Tuning a nanobody against a DUF3499 family protein

The target is a DUF3499 family protein from Actinomycetota: MAPNCYRCGKTASAWMAIDYQNRRVWLWDINITAPHEVLSALCRHHADHLAPPIKWTLFDRRNVTEMFQSDKESGAA

The starting nanobody, numbered sequentially along its chain: QVQLQESGGGLVQPGGSLRLSCSASGSNVSILELGWYRQALGKQRELVANIASNGRTNYIDSVKGRFTISRDNAKNMVYLQMNSLKPEDTAVYFCNALVIDLDGDLRVEEYWGQGTQVTVSS

Here is the predicted structure of the unmutated complex.
């Protein structure tokens, strides 16, 4: 079910979203419905090492977003 | 590293049109987002429009229906077609790119062009 990492093609574990207007980069667990229209999939390695641009903010919501999920499948790897 | 080069600015009468172009050149990068900002004299730089690699666009309300952003991924070009220009559109327009460095760990980097002047004057 998981897509492939944008950078390396391995199985993704996270979604990266760019909020260009507000200059924010978001990370979400792959198994949630992220509240963004454009998403890029990242494996754990690349999500863990993701750095935002200077003066941008990185919001890493992996492992904290389960309370915001509606009825998506949980427990996927 | 990425270099951005704008062209297409100039002087135009109200109601006229201009097409801005921006070329992005560099090695070992992938371009996530391209956009245009503008800065009028004495004002803060503001986003005008942006376009993601999948073609999704966003515009500020004051330009919707008049401006169209597009990109040519094969040429690493972004364009801003500006129609029905108003004096309020007078500004320096800056090309902006978000890129991912393909060498090593994933870094998202932001680059700016030098700007091109657009003047809408009767």

All structures and binding effects here are computed predictions, not experimental measurements.

1. Q: The binder's D105, in CDR3, has no stable contact with the target. What is the verdict on D105Y? A: Strongly detrimental, by prediction. The model cannot place the variant with confidence. Losing the charge or adding a bulky ring may be responsible, but the contacts do not say.

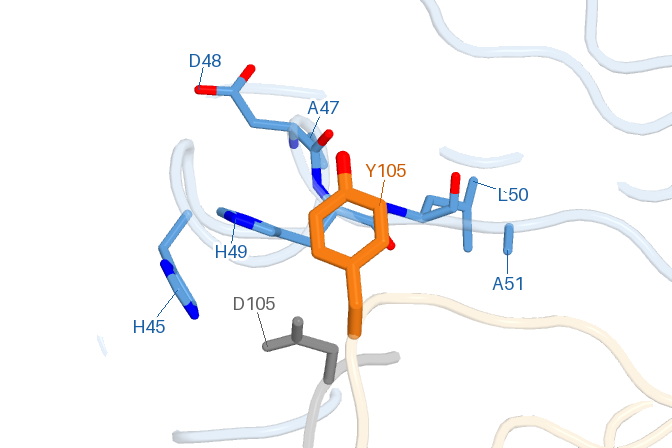
D105Y laid onto the parent's pose near target H45, H49 and L50, with the old side chain gray, the new one orange and target residues blue. Only one of the repeated predictions is pictured each time, with dashes for its possible hydrogen bonds; the text counts only contacts that most of the models share.

2. Q: Next door in CDR3, G104 also lacks a lasting contact. How does G104R affect complex formation? A: Complex formation is predicted to be heavily disfavoured. No reliable pose emerges, perhaps because a long, positive side chain is unwelcome near the target's R7.

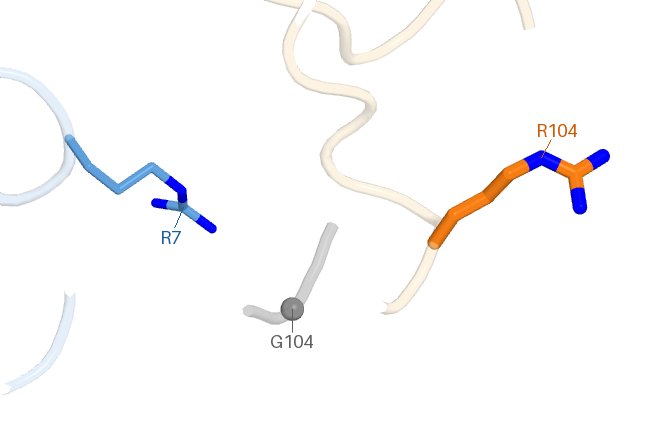
G104R laid onto the parent's pose, beside target R7.

3. Q: N50, in CDR2, does not consistently touch the target. Would N50I disrupt binding? A: Yes, predicted binding is severely disrupted. The binder has no convincing placement with this branched, nonpolar residue, and the contacts offer no explanation.

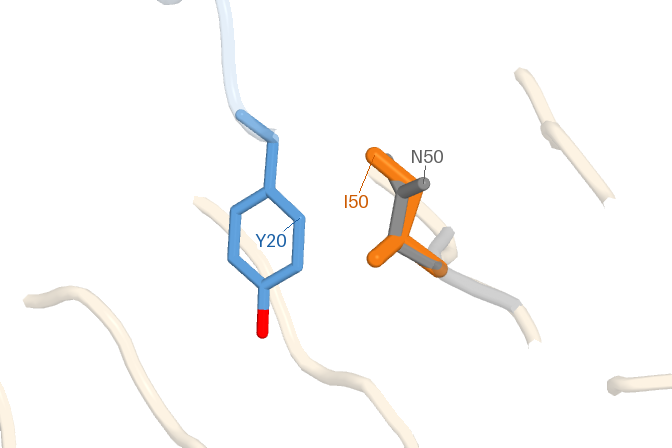
N50I laid onto the parent's pose, beside target Y20.

4. Q: Back in CDR3, D105 has no steady partner. Does D105T compromise binding? A: Yes, modelled binding is badly compromised, and the pose is uncertain. Since small threonine fails as large tyrosine does, the loss of aspartate's charge may matter more than size.

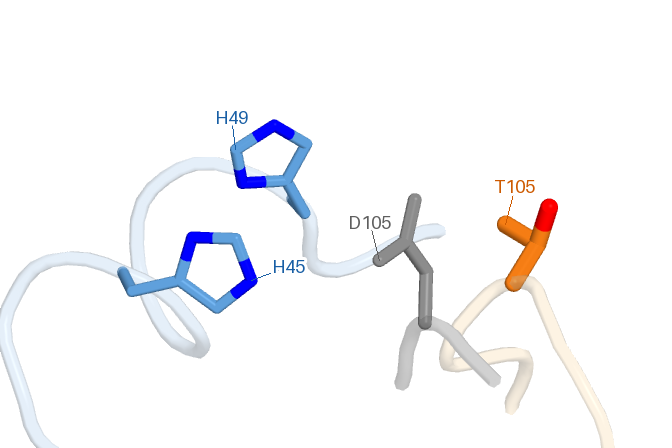
D105T with target H45 and H49.

5. Q: V108, in CDR3, makes no persistent contact. Where does V108I stand relative to the parent sequence? A: Ahead in predicted binding, so it becomes the parent sequence. The pose shifts, and I108 rests against target V25, L50 and P53, with a backbone-to-backbone hydrogen bond to A51. Binder E33, R56 and R107 gain packing against target I18, H36 and A51, respectively. The extra carbon probably helps fill a hydrophobic patch, though the gain may be spread across the shifted interface.

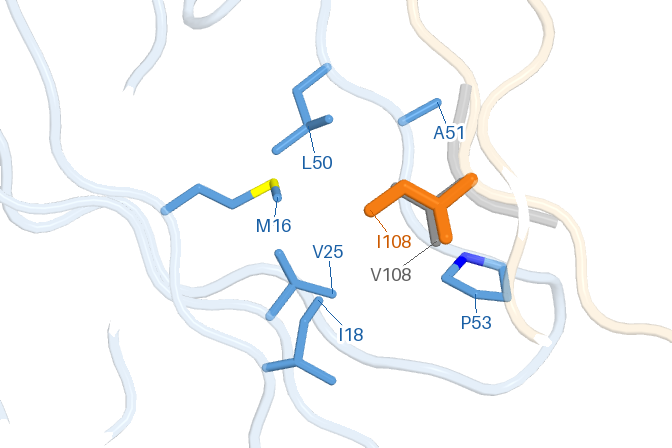
V108I among target V25, L50, A51 and P53.

6. Q: L98, in CDR3, lies against target Y20 and W56. What is the verdict on L98M? A: Highly detrimental in the model, which finds no dependable pose. Leucine's compact, branched shape may fit these aromatic rings in a way that flexible methionine cannot.

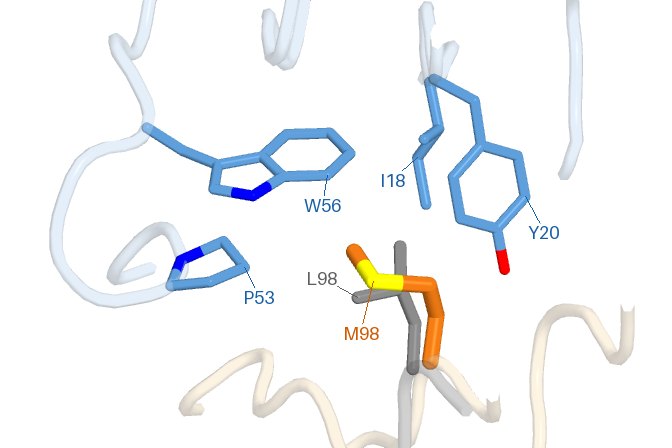
L98M with target I18, Y20, P53 and W56.

7. Q: The backbone of CDR3's L102 hydrogen-bonds to target R7. What does L102F do to complex formation? A: It is predicted to leave it about the same. F102 keeps the bond and adds packing against R7, to no clear benefit. A backbone bond plausibly tolerates either side chain, and the parent sequence keeps leucine.

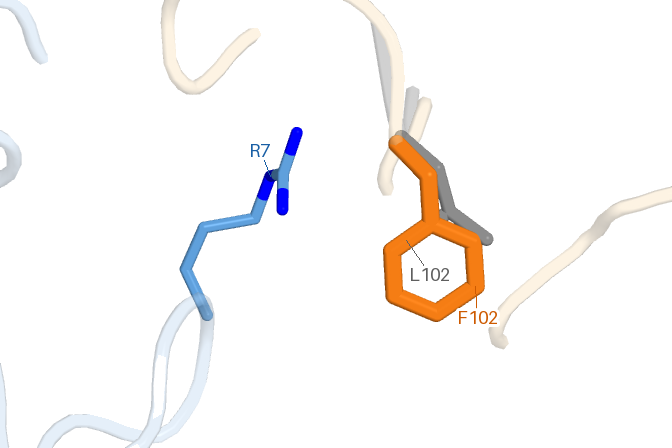
L102F beside target R7.

8. Q: I100, in CDR3, leans on target Y6. Would I100E disrupt binding? A: No, it enhances predicted binding and joins V108I in the parent sequence. E100 still packs against Y6, now hydrogen-bonds to it, and forms a salt bridge with target R7, a charge pairing that likely drives the gain. Binder D101 adds a backbone hydrogen bond to target R7, binder D105 bonds to target H45, and binder L106 meets target M16. Meanwhile, binder S30, L32 and R56 lose contacts with target Y6, M16 and H36, respectively.

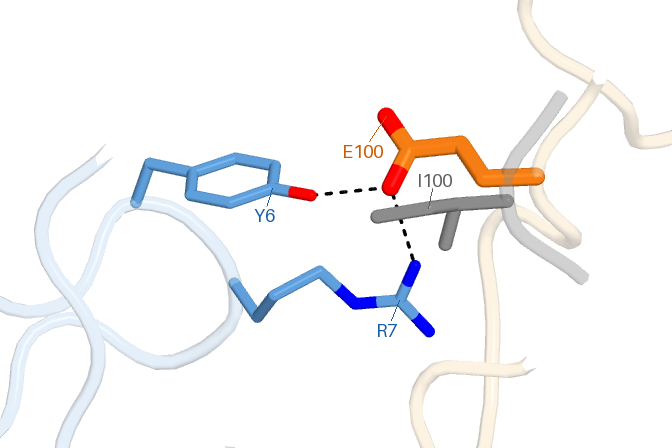
I100E with target Y6 and R7.

9. Q: In this parent sequence, the binder's L102 only grazes target R7. Does L102F compromise binding now? A: Yes, computed binding is weaker. The ring settles against R7, but binder G104 and D105 lose hydrogen bonds to target R7 and H45, and binder L106 leaves target M16. A substitution that is harmless before I100E seems to disturb the loop arrangement formed after it.

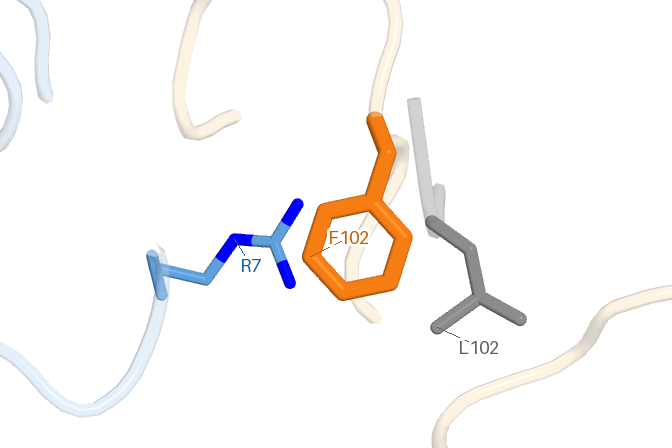
L102F beside target R7, with the parent binder laid onto the new pose.

10. Q: N96, in CDR3, hydrogen-bonds to target Y20. Where does N96M stand against the parent sequence? A: Behind it in predicted binding. M96 packs against Y20 and bonds to it through the backbone. Binder G35 and Y37 also gain hydrogen bonds to Y20, but Y37 loses its bond to target R23. The original polar arrangement appears to be worth more than the added contacts.

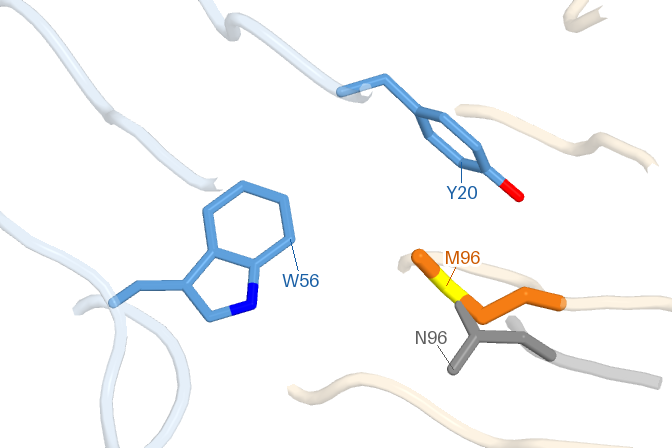
N96M with target Y20 and W56.

11. Q: E110, in CDR3, forms a salt bridge with target R23 and both hydrogen-bonds to and packs against target W56. What is the verdict on E110Q? A: Detrimental, the model predicts. Q110 merely brushes target P53 and W56. Binder Y37 loses its hydrogen bond to target R23, although binder N58 gains one to target Q21. Glutamine is nearly the same shape as glutamate, so the missing charge is the likely cause.

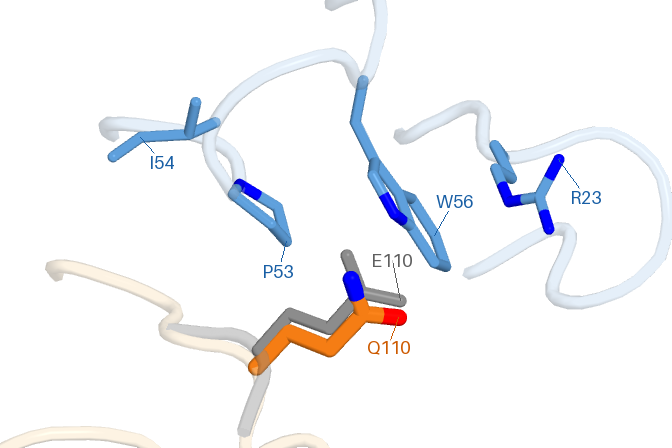
E110Q with target R23, P53 and W56.

12. Q: L106, in CDR3, nestles against target R7, M16, L42 and L50 and pairs its backbone with that of A51. How does L106I affect complex formation? A: It is predicted to be essentially unaffected, so leucine stays. I106 keeps the A51 bond and contacts target Y6, R7, L42, H46 and L50. Binder L32, R56 and L102 gain contacts with target L39, H36 and R7, respectively. The site seems to accept either branched hydrophobic side chain.

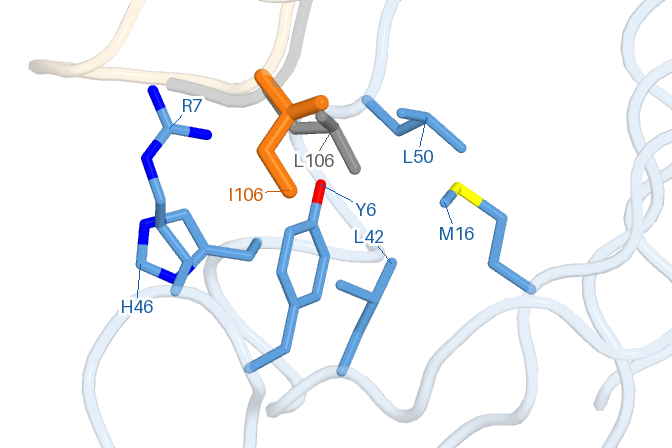
L106I among target Y6, R7, M16, L42, H46 and L50.

13. Q: The binder's L98 still sits against target Y20 and W56. Would L98W disrupt binding? A: Yes, predicted binding is greatly disrupted, with no trustworthy pose. Tryptophan is probably too large. Together with the methionine design, this suggests a site that selects for shape as well as hydrophobicity.

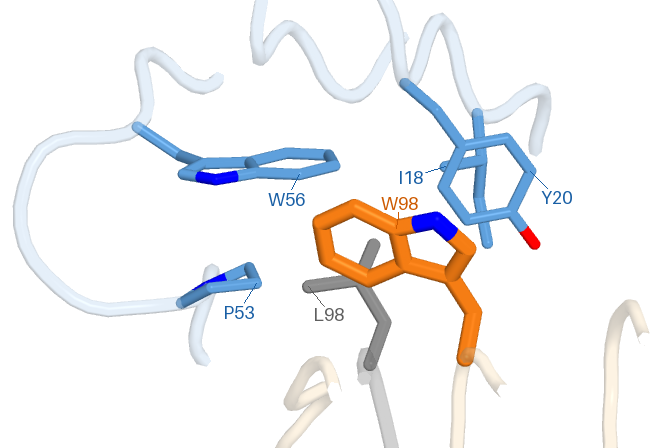
L98W with target I18, Y20, P53 and W56.

14. Q: The binder's G104 now hydrogen-bonds through its backbone to target R7 and H46. Does G104D compromise binding? A: No, modelled binding is about the same, and glycine stays. D104 keeps the H46 bond but not the R7 bond, while binder L106 and R107 lose packing against target M16 and A51. A short, acidic side chain is apparently tolerable here.

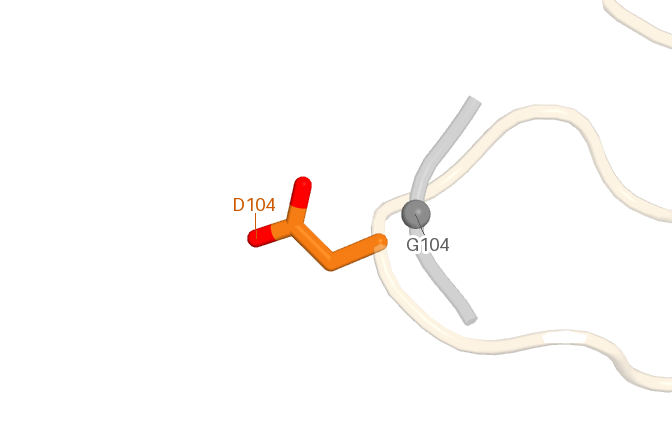
G104D, with no target residue close enough to be drawn.

15. Q: The binder's L106 touches target R7, M16, L42 and L50 and bonds to the A51 backbone. Where does L106S stand against the parent sequence? A: Behind it in computed binding. S106 retains the A51 bond, hydrogen-bonds to the backbone of target H46 and touches H49 and L50, but binder D105 loses its hold on target H45 and H49. Serine is probably too small and polar to replace leucine's packing.

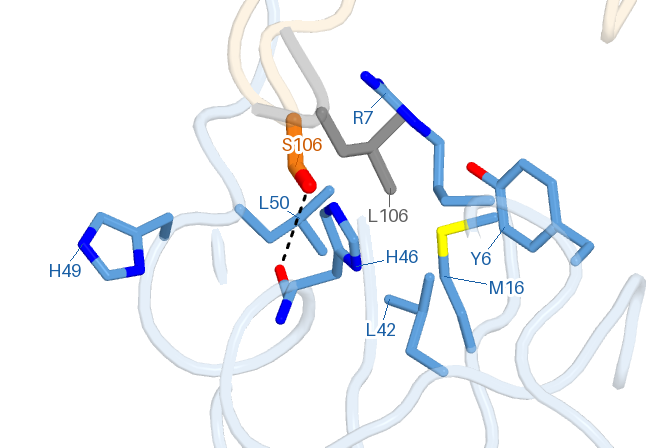
L106S among target M16, L42, H46, H49 and L50.

16. Q: The binder's G104 offers only backbone hydrogen bonds, to target R7 and H46. What is the verdict on G104L? A: Detrimental, by prediction. L104 has no lasting contact, binder D101 loses its backbone bond to target R7, and binder L106 leaves target M16. With arginine also disfavoured and aspartate tolerated, this part of the loop seems to dislike bulkier, nonacidic residues.

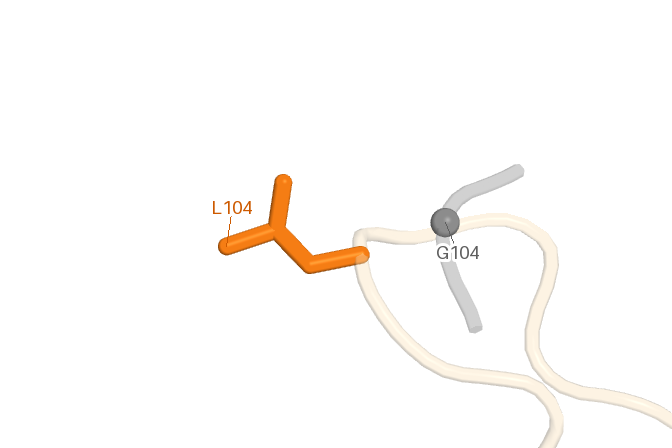
G104L, with no target residue near enough to show.

17. Q: The binder's D105 now hydrogen-bonds to target H45 and rests on H49. What does D105E do to complex formation? A: It is predicted to make little difference, so aspartate stays. E105 keeps those contacts, though binder L106 loses its packing against target M16. Given the tyrosine and threonine designs, negative charge looks important, although those use an earlier parent sequence.

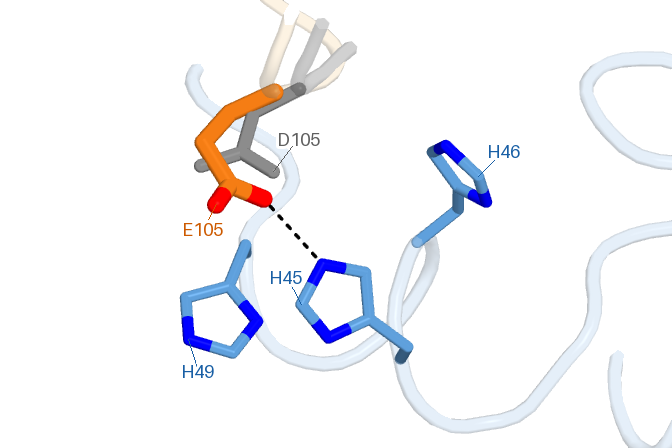
D105E with target H45, H46 and H49.

The best design overall is V108I+I100E. Its predicted binding is far better than the starting nanobody's, with moderate confidence in the modelled interface.

Its sequence is: QVQLQESGGGLVQPGGSLRLSCSASGSNVSILELGWYRQALGKQRELVANIASNGRTNYIDSVKGRFTISRDNAKNMVYLQMNSLKPEDTAVYFCNALVEDLDGDLRIEEYWGQGTQVTVSS

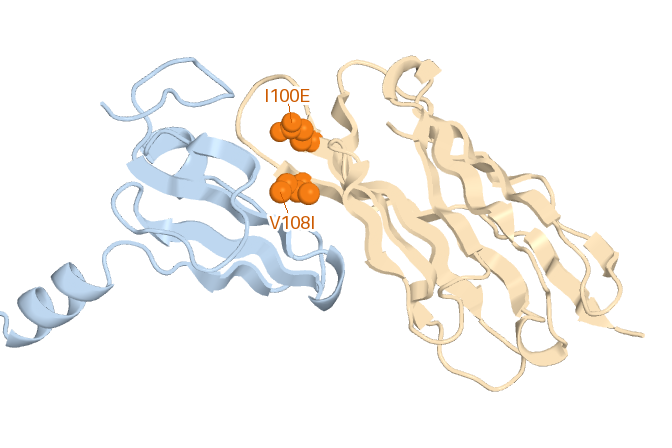
The final complex, with the target pale blue, the binder pale orange and the V108I+I100E side chains as orange spheres.

Against this target, the predictions favour a CDR3 that combines fitted hydrophobic residues with well-placed acids. Isoleucine at binder position 108 covers target L50 and P53, leucine or isoleucine at 106 meets target L42 and L50, and both positions pair their backbones with target A51. Leucine is preferred at 98, against target Y20 and W56, with asparagine at 96 hydrogen-bonding to Y20. Outside CDR3, binder E33, Y37, L47 and N50 also surround that tyrosine.

For charge, the predictions favour glutamate at binder positions 100 and 110, facing target R7 and R23, and either acid at 105, beside target H45 and H49. Glycine or aspartate suits 104, whose backbone bonds to target H46. They disfavour removing the charge at 105 or 110, placing arginine or leucine at 104, and using serine at 106, isoleucine at 50, methionine at 96, or methionine or tryptophan at 98. Once E100 is present, phenylalanine at 102 is disfavoured too, despite the packing it adds.